The surface this antibody Fv covered on its target, a bacterial BrnT family toxin, ran across a set of strands and onto a helix, nearby loops and the C-terminal tail.

Target: MMNKLLLQLNELIEFDSQKRFQTLLERGLDFARAGEIFSGTIHTSPDLRQSYGESRFITLGFLDGRLTVVVWTPRGSRKRIISMRNANERENKEYSQGMDRP

Starting Fv: VH: QVQLQESGPGLVKPSQTLSLTCSFSGFSLTFPGDLVGWIRQPSGKGLEWLAYIDYEDIPSYNPSLKSRLTISKDTSKNQVSLKITSVTAADTAVYFCARDYDGVITYWGQGTLVTVSS VL: DIQMTQSTSSLSASVGDRVTITCRASQRIEKYLAWYQQKPGKAVKLLIYYASKLGSGVPSRFSGSGSGTDYTLTISSLQQEDFATYFCQQSLRIPLTFGQGTKLEIK

This is the structural model for those sequences.
Amino acid sequence: MMNKLLLQLNELIEFDSQKRFQTLLERGLDFARAGEIFSGTIHTSPDLRQSYGESRFITLGFLDGRLTVVVWTPRGSRKRIISMRNANERENKEYSQGMDRP
Amino acid sequence: QVQLQESGPGLVKPSQTLSLTCSFSGFSLTFPGDLVGWIRQPSGKGLEWLAYIDYEDIPSYNPSLKSRLTISKDTSKNQVSLKITSVTAADTAVYFCARDYDGVITYWGQGTLVTVSS
Amino acid sequence: DIQMTQSTSSLSASVGDRVTITCRASQRIEKYLAWYQQKPGKAVKLLIYYASKLGSGVPSRFSGSGSGTDYTLTISSLQQEDFATYFCQQSLRIPLTFGQGTKLEIK
Repeated sequence: MMNKLLLQLNELIEFDSQKRFQTLLERGLDFARAGEIFSGTIHTSPDLRQSYGESRFITLGFLDGRLTVVVWTPRGSRKRIISMRNANERENKEYSQGMDRP
Repeated sequence: QVQLQESGPGLVKPSQTLSLTCSFSGFSLTFPGDLVGWIRQPSGKGLEWLAYIDYEDIPSYNPSLKSRLTISKDTSKNQVSLKITSVTAADTAVYFCARDYDGVITYWGQGTLVTVSS
Repeated sequence: DIQMTQSTSSLSASVGDRVTITCRASQRIEKYLAWYQQKPGKAVKLLIYYASKLGSGVPSRFSGSGSGTDYTLTISSLQQEDFATYFCQQSLRIPLTFGQGTKLEIK
């Protein structure tokens, strides 16, 4: 059941292969594992730092127990991963205190 | 408690640069979805978004005004500044500082009126 | 750019009335829509975010609904302090855009 679910979630993820390799090498984070993040508890907001041509989103979720920040854009039913990084110390503190809504 | 307070010149002559400062308190910028910036309202008209700046000093601008706008932030002072070059009477408006969190403007300043008059 | 249209610029109602204000987006905004209240001499106040979620400290008589392109703000029992102008705003893409506002006048 777990392998089947992970395969289905990975089929919903796409990315640039060079960016995937570079991010894995530089940060130890694999874009191909983003489906695991989206299958857990997440917090998603629009990315208003970027203009032109598409909607982008910022998702906070967990990978291997570590809070992870994912930037992505919709591609039909799939999500195209733009960037992925671990949350910094400030972001972890804010998340631990609860991210209250307005 | 969150507060945002605008400070501006009140009156600016045409062709000059309008400079605005927002001092804020009661929150800190910690996430990519955490933005501070500027919205204006010309007299008797609707609201117009101008610019945001994020926690890492990455700006975004209204494309219709981008060539005239510069936003900057001094995190140590909790201040955000906006400059609008080459002003005309069309830039007369109330200018609001705003905090945007997760795509939601959670807090607005009281606004400061700037009049461009020759 | 996403255009936001509030078809009613001015609305009169009596205390106790149920009031509905509408907002239409020129394309789907997927509930990334907020409602704000503006009163003369006061800071603009968030009422509703993500189309239907109530802002902090906002009275429960305010509610929002809608999806896709069509959204509404409802005041279930109008109070004298609700005299204000109400704006919708989309936050899906920059430039962020606002409706032109609906001024609510109390009799």

Every structure and outcome here was computed, so statements about binding describe predicted interfaces that were never tested at the bench. Binder residues carry HC (heavy chain) or LC (light chain) and are numbered sequentially along each chain; unprefixed residues are the target's. Each round edited the reference, meaning the best design so far, and edits carried forward only where stated.

## Round 1

HC F31S + HC D102S replaced a CDR-H1 ring lying against L60, E91, E94 and M99, and a CDR-H3 carboxylate that hydrogen-bonded to H43 and S45 and paired with R101. When introduced together, they impaired predicted binding. No reliable pose emerged, and their effects could not be separated.

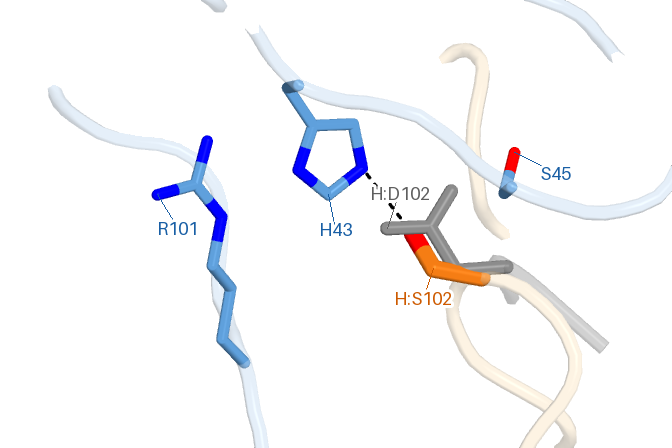
HC D102S, old side chain gray and new orange, with target H43, S45 and R101 in blue. These views use one predicted model apiece and draw its polar contacts as dashes; the text counts only contacts that most of the models share.

## Round 2

LC S91M enlarged a CDR-L3 serine that grazed P46 and L48. Under this edit, computed affinity moved downward. The binder's placement became uncertain; perhaps methionine had too little room.

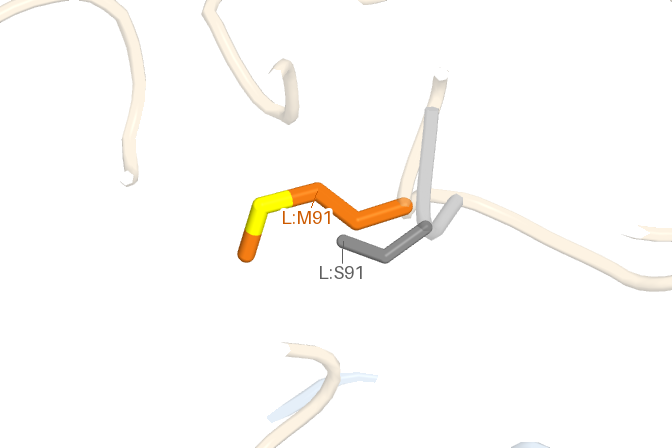
LC S91M, with no target residue near enough to draw.

## Round 3

HC F31R + LC Y32M replaced two aromatics, the first against L60, E91, E94 and M99, the second against P46 and F57. Per the model, the pair probably impaired recognition severely. Without a dependable pose, lost ring packing was only a plausible explanation.

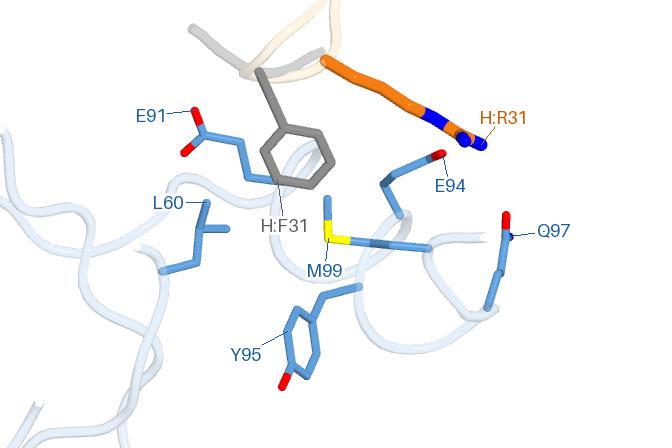
HC F31R laid onto the reference pose, with target L60, E91, E94 and M99.

## Round 4

HC S60T added a methyl to a CDR-H2 serine that hydrogen-bonded to the L48 backbone and touched R49. In this binder, it sharply impaired predicted binding. No trustworthy pose resulted, but a branched side chain may not fit so near the target's backbone.

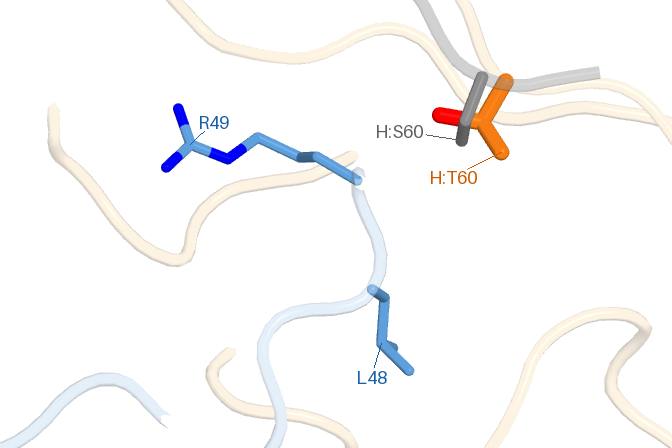
HC S60T beside target L48 and R49.

## Round 5

LC Y32V shortened the CDR-L1 residue resting on P46 and F57. With valine there, expected affinity fell. It only brushed P46, and HC D54 stopped packing against R49. Valine was probably too short to replace the ring.

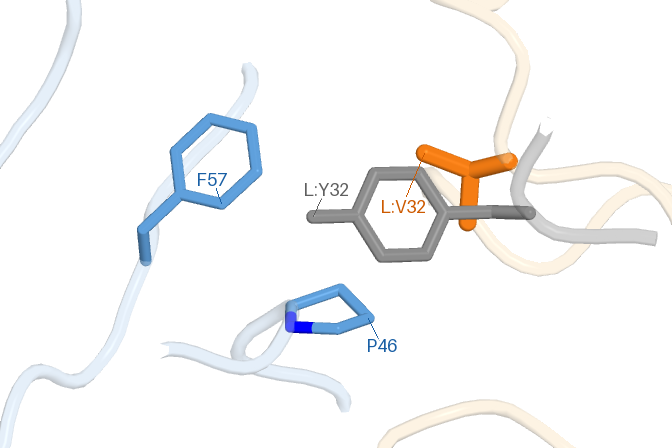
LC Y32V with target P46 and F57.

## Round 6

HC F31N put an amide where the ring met L60, E91, E94 and M99. The model indicated much poorer recognition. It offered no settled pose, though a small polar group would presumably cover leucine and methionine badly.

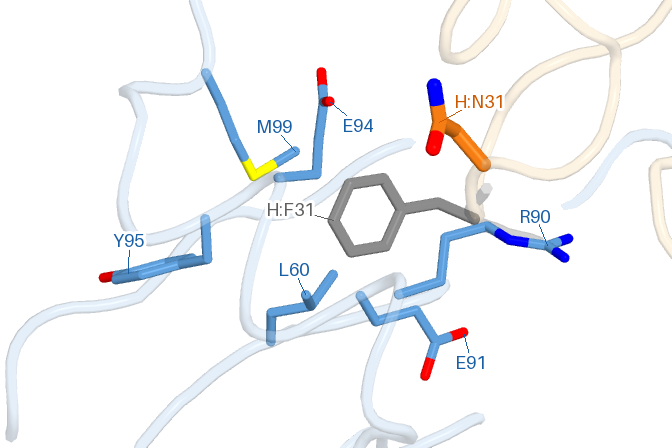
HC F31N laid onto the reference pose, with target L60, E91, E94 and M99.

## Round 7

HC P32V + HC G103A changed a CDR-H1 proline against I58 and a CDR-H3 glycine skimming P46 and L48. Introduced together, they greatly improved predicted binding, and the variant became the reference.

Valine kept I58 and added packing and a backbone hydrogen bond with E91. Alanine settled against P46 and L48, while HC Y101 gained a hydrogen bond to E94. A backbone NH, which proline lacks, and a gap-filling methyl could both have helped, but neither edit was tested alone.

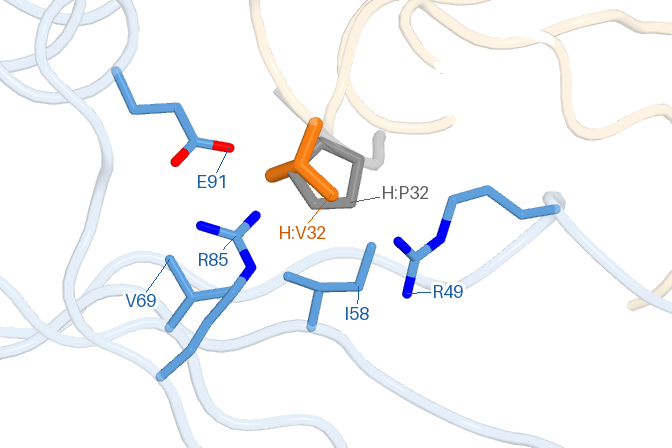
HC P32V among target R49, I58, V69, R85 and E91.

## Round 8

LC Y32M, now alone, exchanged the ring on P46 and F57 for a flexible chain. Under it, modelled affinity dropped steeply. Methionine held P46 but lost F57, and the bond from HC Y101 to E94 disappeared. As with valine, hydrophobicity apparently could not substitute for an aromatic face.

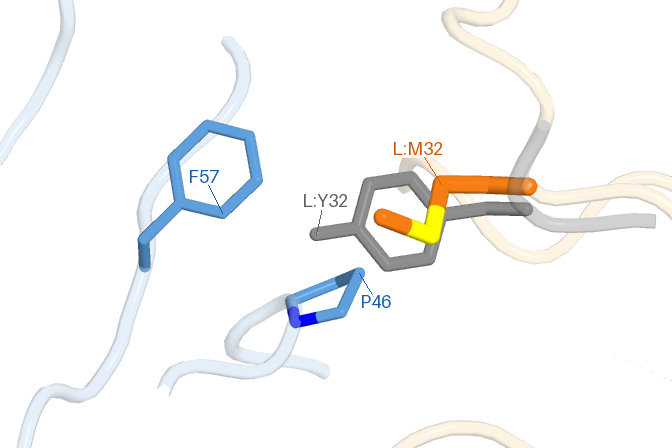
LC Y32M beside target P46 and F57.

## Round 9

HC T30L replaced a CDR-H1 threonine in glancing contact with N88, R90 and E91. Per the model, recognition probably stayed about the same. Leucine leaned on R90, a contact that seemed to add little.

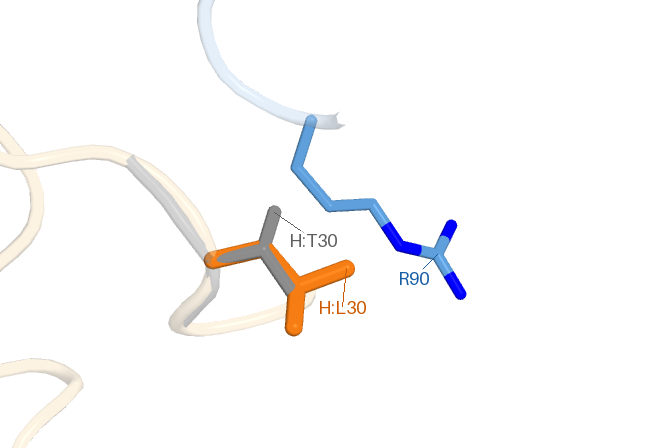
HC T30L next to target R90.

## Round 10

HC D102G + LC L54I removed the carboxylate engaging H43, S45 and R101 and altered a CDR-L2 leucine that scarcely reached P102. In this binder, the pair had essentially no effect on predicted binding. Glycine merely grazed S45, and isoleucine remained marginal. The lost polar bonds may have only just repaid the cost of stripping water from a charge.

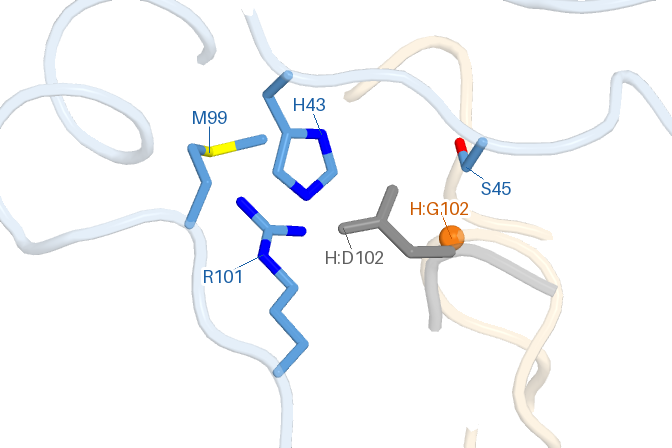
HC D102G with target H43, S45, M99 and R101.

## Round 11

LC S56I changed a CDR-L2 serine that touched P102 and shared a backbone-to-backbone hydrogen bond with it. Under this edit, computed affinity hardly moved. Both contacts survived, probably because neither required serine's hydroxyl.

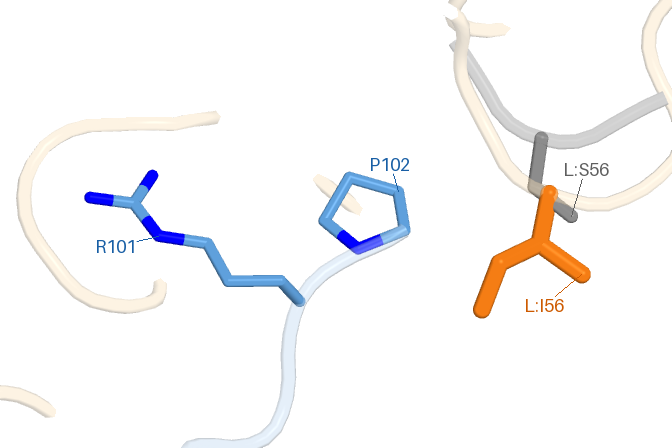
LC S56I near target R101 and P102.

## Round 12

HC D100W put a bulky ring at a CDR-H3 position that only brushed L48. Per the model, it probably impaired recognition. Tryptophan gained no packing, and HC S60 lost its hold on L48 and R49, with HC Y52 taking over the backbone hydrogen bond. The bulk may have disturbed neighboring residues.

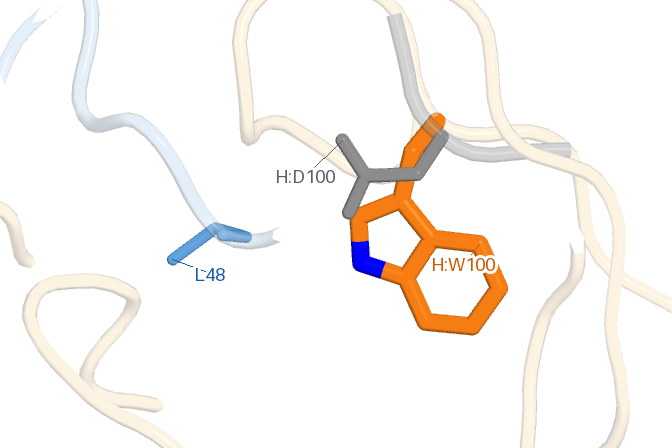
HC D100W with target L48.

## Round 13

HC T30E placed an acid where threonine skimmed N88, R90 and E91. Once introduced, it left predicted binding about level. Glutamate lay against R90 and its backbone hydrogen-bonded to N88, apparently for little net benefit.

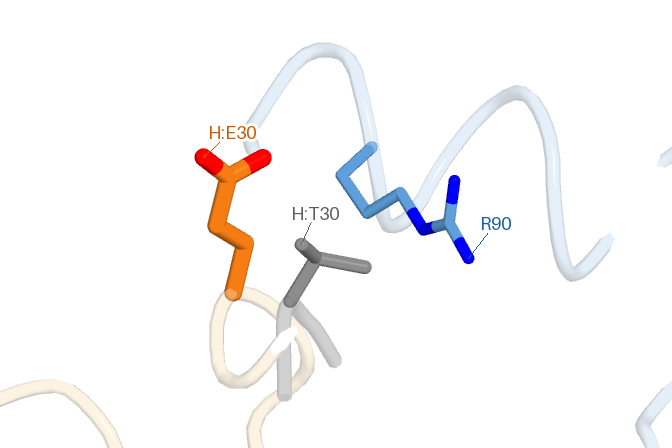
HC T30E beside target R90.

## Round 14

HC T30G removed that same side chain near N88, R90 and E91. Under this edit, expected affinity moved upward, giving a new reference. Glycine's backbone hydrogen-bonded to N88, while HC D102 lost its packing against S45. Glutamate had also bonded to N88, so glycine's backbone freedom was a likelier explanation than the bond alone.

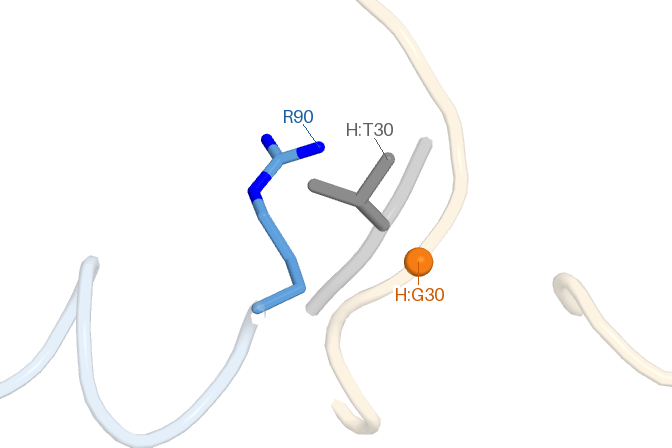
HC T30G near target R90.

## Round 15

LC Y49D replaced a framework tyrosine that rested on P102 and hydrogen-bonded to the backbone of target D100. The model suggested recognition remained intact. Aspartate traded those contacts for a salt bridge with R101, plausibly an even exchange.

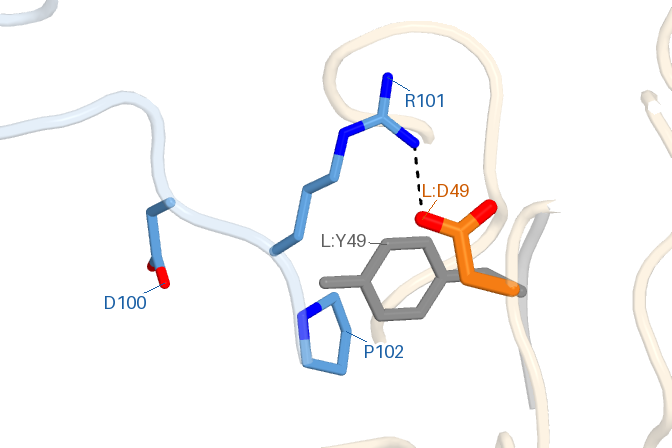
LC Y49D with target D100, R101 and P102.

## Round 16

LC R93Q neutralized a CDR-L3 arginine that lay along E54 and S55 and hydrogen-bonded to the latter. In this binder, it made no appreciable difference to predicted binding. Glutamine shifted its packing to G53 and kept the S55 bond, suggesting the charge was dispensable.

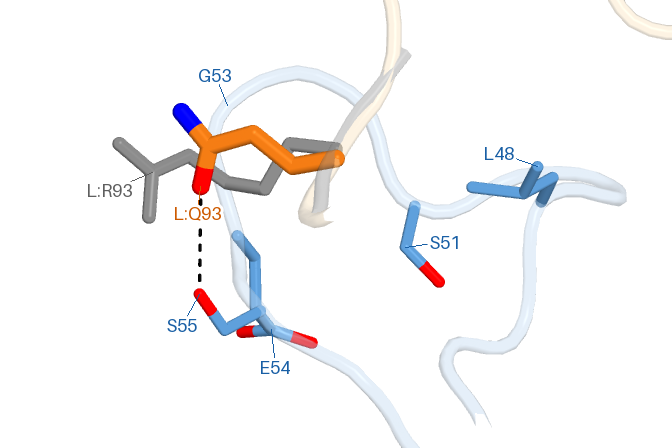
LC R93Q with target G53, E54 and S55.

## Round 17

LC I94Y enlarged a CDR-L3 isoleucine nestled against L48, Q50, S51 and Y52, its backbone hydrogen-bonded to S51. Under this edit, modelled affinity fell a long way.

Tyrosine bonded to the L48 backbone but lost Y52 and the S51 bond. LC R93 stopped packing against E54 and S55, although HC I58 and HC S60 gained contacts. The larger ring probably changed how this target loop sat between the chains.

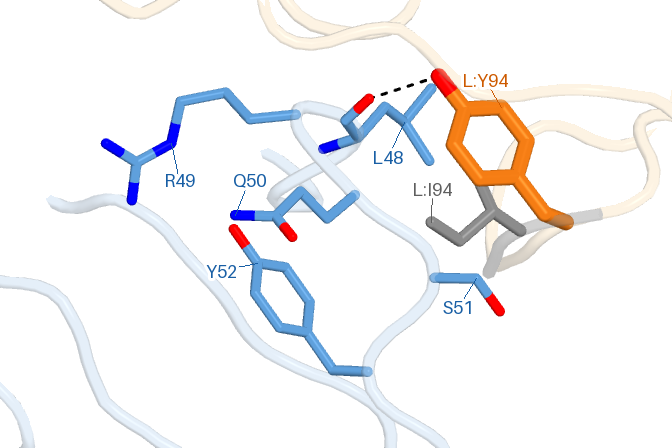
LC I94Y among target L48, R49, Q50, S51 and Y52.

## Round 18

HC G33L added a side chain at a CDR-H1 position with no consistent target contact. Per the model, it probably enhanced recognition, and the variant became the reference.

Leucine reached S45 and I58, HC Y55 bonded to N88, and HC D102 met M99. Covering more strand surface likely outweighed the costs: HC A103 lost L48, LC R93 lost E54, and LC K53 approached the like-charged R101.

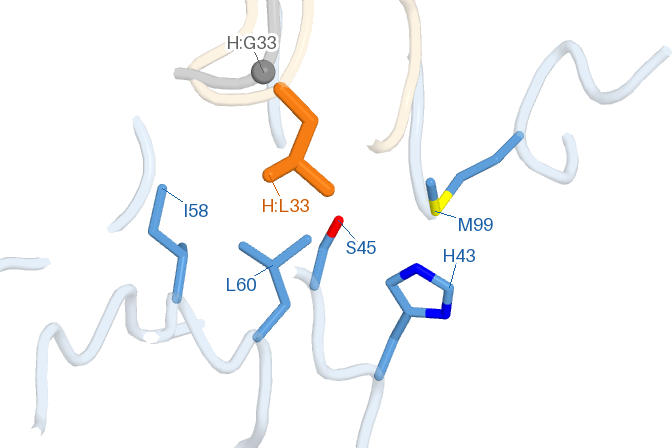
HC G33L with target H43, S45, I58, L60 and M99.

## What the predictions favor

The best design carried HC T30G + HC P32V + HC G33L + HC G103A. Its interface was confidently modelled, and its predicted binding was far better than that of the starting Fv.

Final Fv: VH: QVQLQESGPGLVKPSQTLSLTCSFSGFSLGFVLDLVGWIRQPSGKGLEWLAYIDYEDIPSYNPSLKSRLTISKDTSKNQVSLKITSVTAADTAVYFCARDYDAVITYWGQGTLVTVSS VL: DIQMTQSTSSLSASVGDRVTITCRASQRIEKYLAWYQQKPGKAVKLLIYYASKLGSGVPSRFSGSGSGTDYTLTISSLQQEDFATYFCQQSLRIPLTFGQGTKLEIK

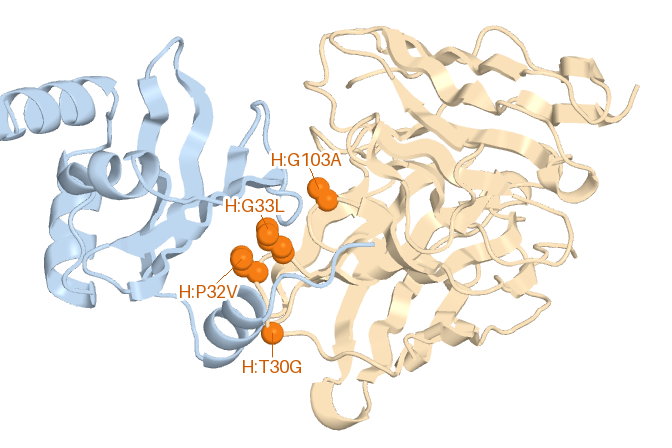
The whole final complex, target pale blue and binder pale orange, with side chains that differ from the start as orange spheres.

The predictions favor aromatic rings at two sites: phenylalanine at HC 31 against L60, E91, E94 and M99, and tyrosine at LC 32 against P46 and F57. Around the first, they prefer glycine at HC 30 and leucine at HC 33, reaching S45 and I58. Valine at HC 32 and alanine at HC 103, both compact and nonpolar, are supported as a pair.

There appears to be more latitude at LC 93 and near the target's tail, at LC 49, LC 56 and, tested together, HC 102 and LC 54. Even a salt bridge could be lost there at little predicted cost.

Around the loop from L48 to Y52, the predictions favor a close fit, with serines at HC 60 and LC 91, aspartate at HC 100 and isoleucine at LC 94. They argue against adding bulk at those positions, even when it brings new hydrogen bonds, and against giving up either aromatic ring.